One lysine stands out on this target. It sits in a helix at the edge of a mostly greasy patch, and its positive charge invites an acid from any partner that docks there. The target is an HTH domain-containing protein of the Cro/C1 type from Desulfonema limicola, a fold best known for binding DNA. The binder is a minibinder of 91 residues. Every complex here is a computer model, and every binding outcome is a prediction drawn from such models, not a measurement.

Target sequence: MVKFNLKKLISEQEFKEKRRISVREISEITGISKTTLSLIANSKGDYKTNSENIEKLCQYFNCTPNDLMTIVPDPPDGGEQREGEKVK

Starting binder sequence: PSIDDLFDADDDKKQPELADIYLDALKQMGKGQKPPYPISDEDAVELFELLAYYAKRNGKSSKAKKIMEAAAKRLPPSKQAGAQKPVDQLQ

In silico complex, binder last:
């Protein structure tokens, strides 16, 4: 499963810039909807997004996908194979 | 509470408390009434999508469909198809 570190990246940027950074601001700059950003920020490994959104977020934070994404272990009964599910 | 607070809210802490307020605001917009705080049509649709997602994730797919149908009625026809995409990505 993939967990997103969006909240962490936002907090780090807020500290660096010494101001609050809202989902609305990120949405306006990246073109990603506020709903999508909120879902990514609150993902616990169960939300899927597309590579375009990954690229836009990495460009916004000036980071790599490795900074944005953490691979977490699948559940122990291990049947969950969501790779290749269609995301449009 | 502002609409930005709902989008910024942590799932585990605040979203259930705010969701009923925003559902009531969206229902009032559906009746031609203004919500208790200023909401653009774009913000309202994105809020509908967020609420529908959590309803579906919590096993309330019928409620999620009703929310998305209400959202679609508030959009210009050219935007109605886009409002479904985040919810559809859960399937």
């Amino acid at each position: 499963m993939v967990k997103f570190n969006l909240k962490k990246l936002i907090s780090e940027q807020e500290f660096k810039e010494k101001r609050r950074i809202s989902v609305r601001e990120i949405s306006e700059i990246t073109g990603i909807s506020k709903t999508t950003l909120s879902l990514i920020a609150n993902s616990k490994g169960d939300y899927k997004t597309n590579s375009e959104n990954i690229e836009k977020l990495c460009q916004y934070f000036n980071c790599t996908p490795n900074d944005l994404m953490t691979i977490v272990p699948d559940p122990p009964d291990g049947g969950e194979q969501r790779e290749g599910e269609k995301v449009k | 509470p502002s609409i930005d607070d709902l989008f910024d809210a942590d799932d585990d802490k605040k979203q259930p408390e705010l969701a009923d307020i925003y559902l009531d605001a969206l229902k009032q917009m559906g009746k031609g009434q203004k919500p208790p705080y200023p909401i653009s049509d774009e913000d309202a649709v994105e809020l509908f999508e967020l609420l529908a997602y959590y309803a579906k994730r919590n096993g309330k797919s019928s409620k999620a469909k009703k929310i998305m149908e209400a959202a679609a009625k508030r959009l210009p026809p050219s935007k109605q198809a886009g409002a479904q995409k985040p919810v559809d990505q859960l399937q």

The lysine is the target's K34. In the starting model, the binder's D43 and E46, both on helix 3, form salt bridges with it, while F7 on helix 1 lies against it. Nearby, the binder's D4 pairs with the target's R24, and its L50, Y53 and Y54 cover the target's L39. Each round changes the incumbent, the best design so far, and a variant replaces it only if predicted to bind better.

## D10P + D12E

What does D10P + D12E do to binding, with position 10 in the loop after helix 1 and position 12 at the start of helix 2? It is predicted to strengthen binding by a large margin, and the pair becomes the incumbent. D10 formed a salt bridge with the target's K7; P10 gives that up and rests against N42 instead. E12 keeps D12's salt bridge with K44 and also lies against that lysine. The longer acid may suit K44 better, but the two mutations arrive together, so neither earns the credit alone.

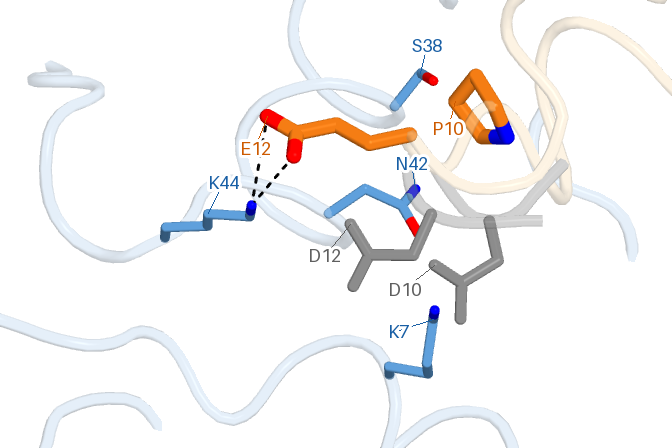
D10P and D12E near the target's K7, S38, N42 and K44, with old side chains in gray, new ones in orange and target residues in blue. These views use one predicted model apiece and draw its polar contacts as dashes; some don't hold up in repeat predictions, and the text doesn't count them.

## E46K + L47R + Y53H

What is the expected effect on binding of E46K + L47R + Y53H, three mutations along helix 3? Binding is expected to diminish greatly, so the incumbent stays. E46 held the target's K34 by a salt bridge and hydrogen bonds, L47 made only slight contact with T35, and Y53 covered L39 and Y47. The variant has no reliably modeled pose, so its new contacts can't be read. A likely reason is charge: K46 and R47 bring positive groups towards a lysine that had an acid for a partner.

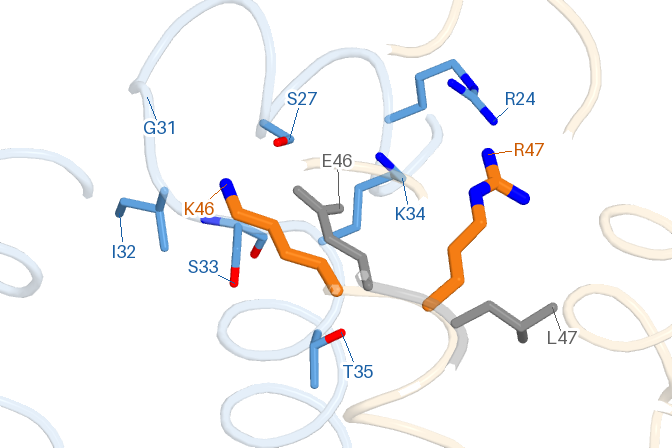
E46K and L47R laid onto the earlier design's pose, near the target's R24, S27, G31, I32, S33, K34 and T35.

## F7W + D8N + Y54L

Does the binder bind the target better with F7W + D8N on helix 1 and Y54L on helix 3? No, much worse by prediction, and the incumbent is kept. W7 still touches the target's V23 and K34 but loses T35. N8 keeps a hydrogen bond to V23's backbone and trades S22 for V23 as its neighbor. L54 no longer holds steadily to L39, and D4 stops lying against R24. Tryptophan's extra bulk may fit poorly where phenylalanine sat, though three mutations share this result.

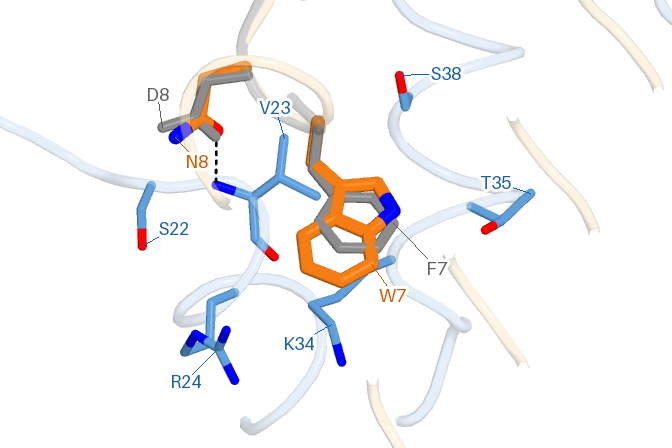
F7W and D8N beside the target's S22, V23, R24, K34, T35 and S38.

## E12R + L50S

Does the E12R + L50S variant, changed at the start of helix 2 and in the middle of helix 3, gain or lose affinity compared with the incumbent? It is predicted to lose a great deal, and the incumbent stands. E12 paired with the target's K44, while L50 covered T35 and L39. No dependable pose emerges for the variant. Arginine would set like charge against K44, and serine is too small and polar to replace leucine's greasy cover, so either change could plausibly hurt.

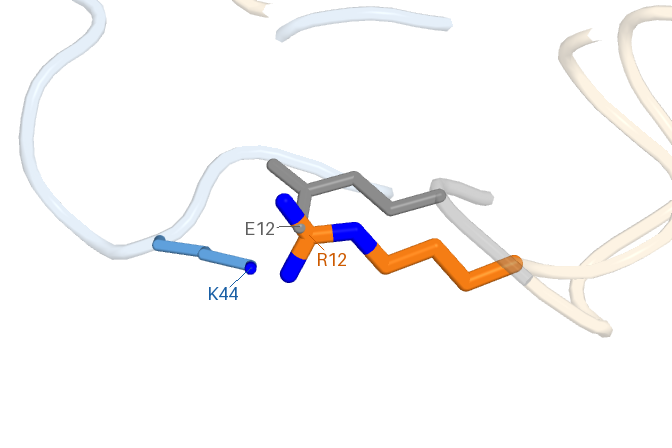
E12R laid onto the earlier design's pose, near the target's K44.

## D8F + E12D

What does D8F + E12D do to binding, when one mutation is on helix 1 and the other restores the starting residue on helix 2? It is predicted to weaken binding severely, so neither is carried forward. D8 lay against the target's S22 and its side chain hydrogen-bonded to V23's backbone; E12 paired with K44. The variant's pose is too uncertain to show what replaces them. Phenylalanine's side chain cannot form D8's hydrogen bond, which may be part of the trouble.

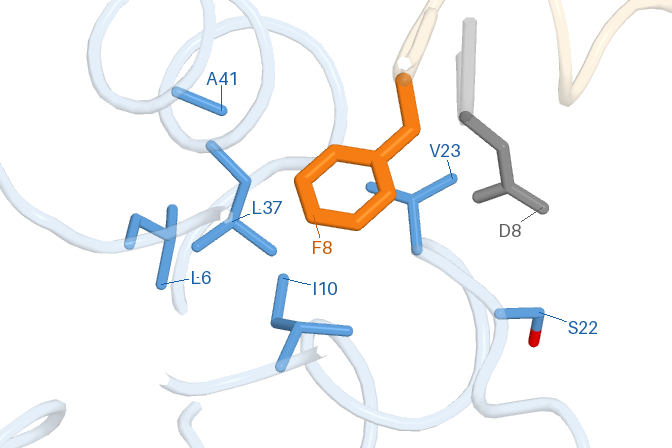
D8F near the target's L6, I10, S22, V23, L37 and A41.

## E46D + R57K + S62A

What is the expected effect on binding of E46D + R57K on helix 3, joined by S62A on helix 4? Binding is expected to improve, and the trio becomes the incumbent. D46 retains E46's salt bridge and hydrogen bonds with the target's K34, along with the backbone hydrogen bond to T35, losing only the contact with S33. K57 keeps R57's salt bridge with the target's own D46. Position 62 touches nothing before or after. Each charged swap preserves its charge, which probably explains why the pairings survive, but the contacts don't reveal where the gain comes from.

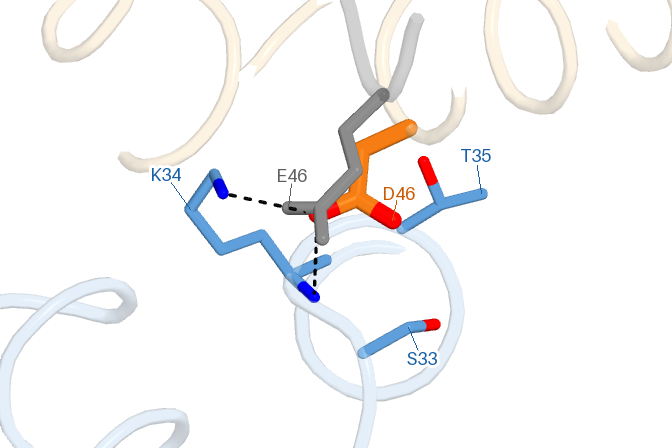
E46D beside the target's S33, K34 and T35.

## K56R

Does the binder bind the target better with K56R, a single mutation on helix 3? No, far worse by prediction, and the incumbent keeps K56. Neither lysine nor arginine has a steady contact with the target here, and both are positively charged. The contacts offer no explanation for so large a drop.

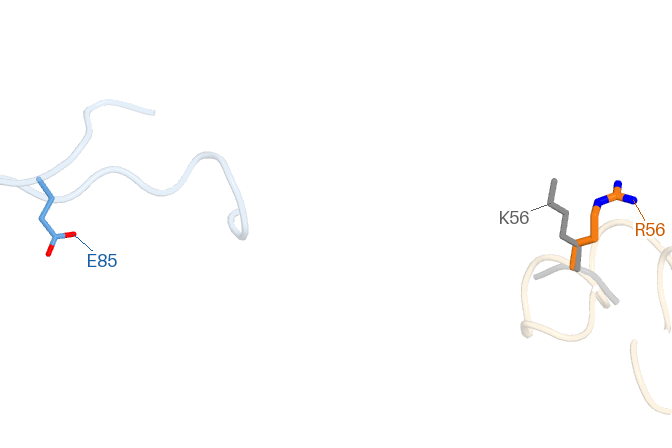
K56R, with the target's E85 drawn nearby.

## A9Y

Does the A9Y variant, altered in the loop after helix 1, gain or lose affinity compared with the incumbent? Neither, according to the prediction: affinity is about the same, and A9 stays. The binder shifts in its pose. A9's backbone hydrogen bond to the target's N42 goes, while Y9 forms a hydrogen bond to R20 and the binder's Q80 gains one to T36. The new polar contacts may simply offset the lost one.

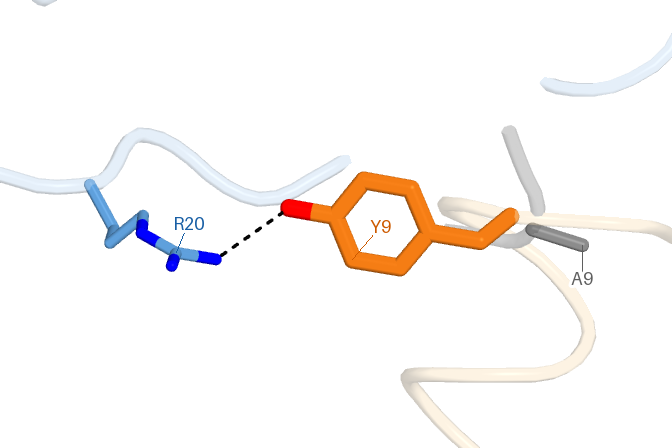
A9Y near the target's R20.

## P16K

What does P16K do to binding, at a helix 2 position with no steady target contact? It is predicted to strengthen binding, and K16 joins the incumbent. Lysine doesn't touch the target either, so the benefit isn't visible at the interface. One possibility is that lysine suits a helix better than proline does, steadying the binder itself.

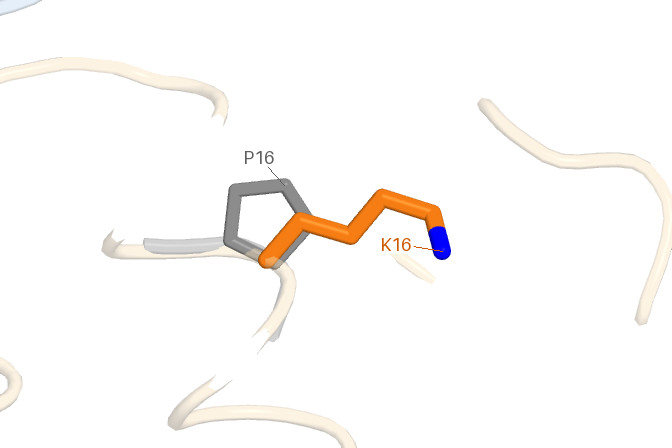
P16K, with no target residue close enough to be drawn.

## D4S + Y53F

What is the expected effect on binding of D4S on helix 1 together with Y53F on helix 3? Binding is expected to diminish, so the incumbent remains. D4's salt bridge with the target's R24 shrinks to a slight touch from S4. F53 still covers L39 and Y47, as Y53 did. Elsewhere, the binder's D46 loses its hydrogen bond to K34's backbone. The missing negative charge opposite R24 is a likely cause, though Y53F cannot be cleared while the two are tested together.

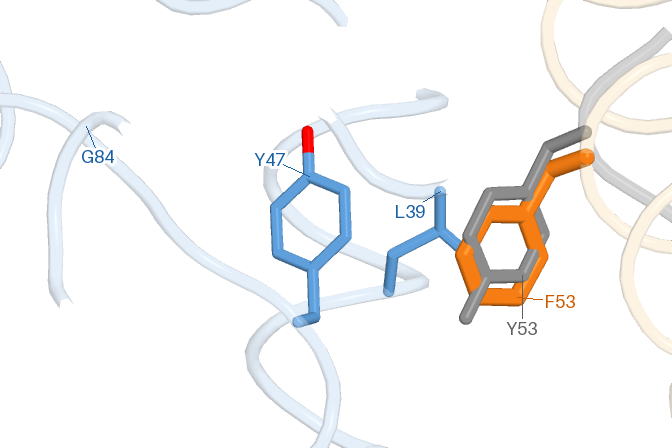
Y53F near the target's L39, Y47 and G84.

## E12T + E49T + Y53I

Does the binder bind the target better with E12T on helix 2 and E49T + Y53I on helix 3? No, much worse by prediction, and all three are dropped. In the incumbent, E12 now sits close to the target's D46, a like charge; T12 removes that clash but only grazes N42. T49 still lies against T35, as E49 did. I53 keeps L39 but loses Y47, and the binder's E42 loses its salt bridge with R24. Isoleucine lacks the aromatic ring that reached Y47, which may contribute.

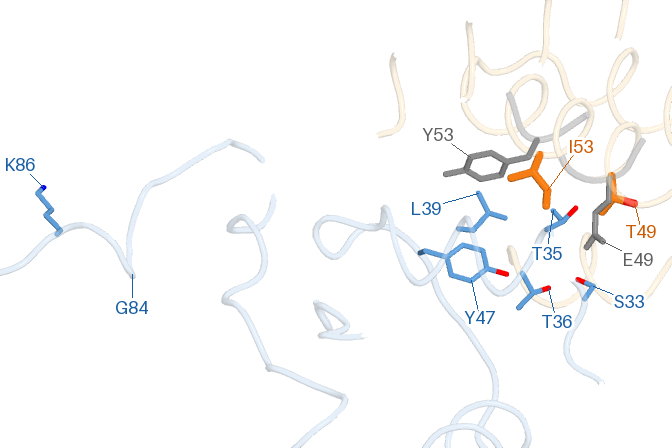
Y53I and E49T near the target's S33, T35, T36, L39, Y47, G84 and K86.

## D24G

Does the D24G variant, changed on helix 2 away from the target, gain or lose affinity compared with the incumbent? It is predicted to lose affinity, and D24 stays. Neither residue touches the target, yet E42 loses its salt bridge with R24 and the binder's D46 loses its hydrogen bond to K34's backbone. Y54 and P86 gain contacts with L39, and P86 also reaches Y47. Glycine, having no side chain, may loosen the helix and disturb the interface from a distance.

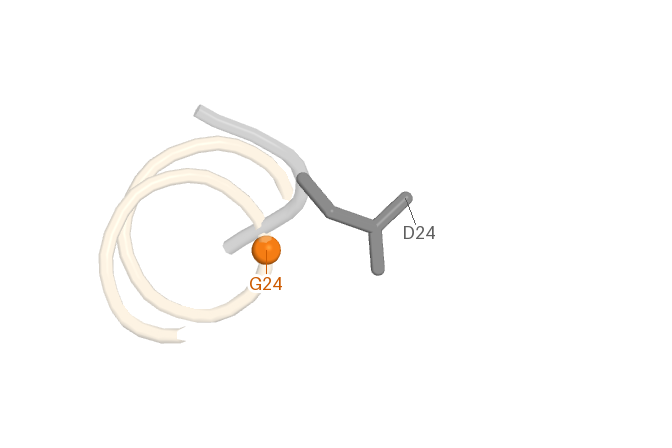
D24G, with no target residue close enough to be drawn.

## F7W + P10Y

What does F7W + P10Y do to binding, with one mutation on helix 1 and the other in the loop after it? It is predicted to weaken binding greatly, and the incumbent stands. W7 trades contact with the target's T35 for a hydrogen bond to it, and adds contacts with S38. Y10 lies against K7, V23 and A41, but P10's backbone hydrogen bond to K7 is gone, as is E42's salt bridge with R24. More contact is not more predicted affinity here; two bulkier rings may crowd the site.

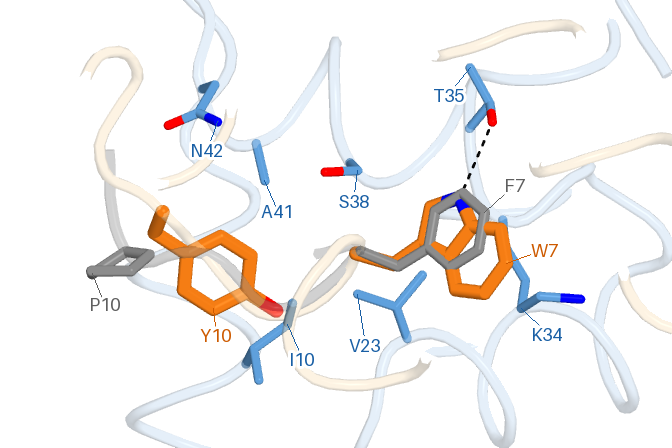
F7W and P10Y among the target's I10, V23, K34, T35, S38, A41 and N42.

## L51I + P77K + K79V

What is the expected effect on binding of L51I on helix 3 with P77K + K79V on helix 5? Little or none is expected, and the incumbent is retained. None of the three positions has a steady target contact before or after. The binder's D46 does lose its hydrogen bond to K34's backbone, so that loss need not be costly by itself.

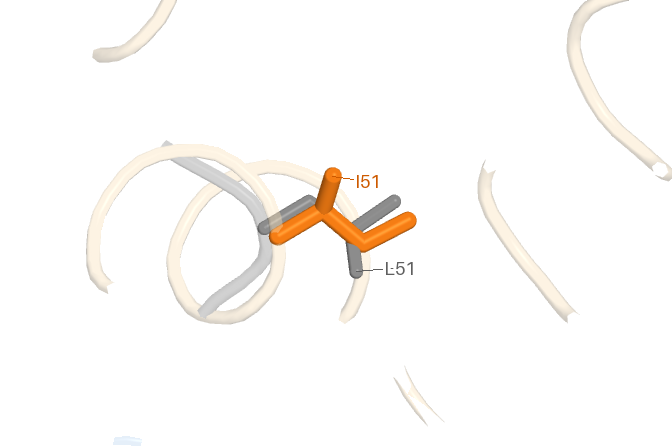
L51I, with no target residue close enough to be drawn.

## A19V + D20K

Does the binder bind the target better with A19V + D20K, both on helix 2? No, about the same by prediction, so the incumbent is unchanged. Neither position touches the target in either version. Y54 gains contact with L39 while the binder's D46 again loses its hydrogen bond to K34's backbone. Even a reversed charge at position 20 seems tolerable, plausibly because it lies away from the interface.

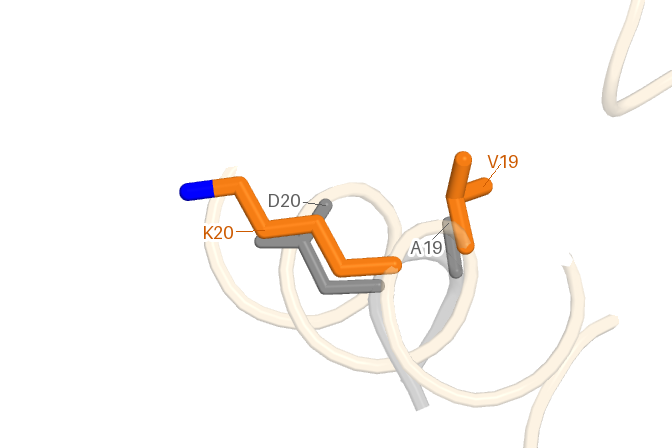
A19V and D20K, with no target residue close enough to be drawn.

## E12T + D46G + E49Q

Does the E12T + D46G + E49Q variant, changed on helices 2 and 3, gain or lose affinity compared with the incumbent? It is predicted to lose a great deal, and the incumbent holds. D46 gripped the target's K34 by charge and hydrogen bonds; G46 only brushes T35, as does Q49. The pose shifts: D4 now pairs with K34, but E42 and D43 both lose their salt bridges with R24. Glycine has no side chain to offer K34, a probable weakness, though the mutations are not separated.

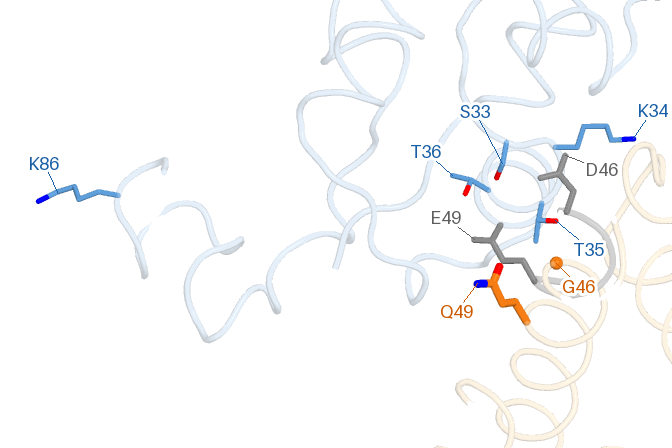
D46G and E49Q near the target's S33, K34, T35, T36 and K86.

## What this target wants

The best design overall is the incumbent left standing, which carries D10P, D12E, P16K, E46D, R57K and S62A. It is predicted to bind far better than the start.

Final binder sequence: PSIDDLFDAPDEKKQKELADIYLDALKQMGKGQKPPYPISDEDAVDLFELLAYYAKKNGKSAKAKKIMEAAAKRLPPSKQAGAQKPVDQLQ

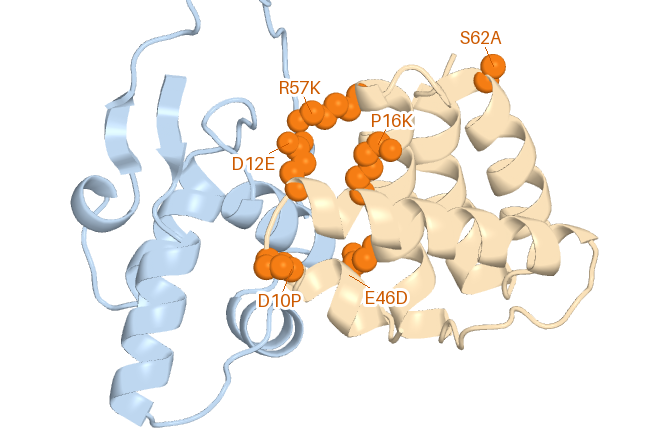
The whole final complex, with the target in pale blue, the binder in pale orange and the side chains that differ from the start as orange spheres.

The predictions favor acids facing the target's R24 and K34: D4, E42 and D43 pair with R24, and D43 and D46 with K34. At position 46, both glutamate and aspartate keep the grip on K34, while the sets containing lysine or glycine there fare badly. K57 supplies the opposite charge for the target's D46.

Between these charges, the predictions favor greasy and aromatic cover: F7 over V23 and T35, L50 over T35 and L39, and Y53 over L39 and Y47. Tryptophan at position 7 appears in two heavily weakened variants, and serine at 50 in another, but never alone. Phenylalanine at 53 keeps the tyrosine's contacts, yet its own effect is untested.

D8 is best left as an aspartate that can hydrogen-bond to V23's backbone, since asparagine and phenylalanine appear only in weakened sets. In the loop, A9 and P10 contribute backbone hydrogen bonds to N42 and K7, though tyrosine at 9 is tolerated. Glutamate at 12 is the safest choice on this evidence, but its role is unclear, as it ends up near a like charge.

Finally, positions that don't touch the target still matter: P16K helps, while K56R and D24G hurt, each tested alone. The predictions favor keeping the charged and greasy contacts together, and testing distant mutations one at a time.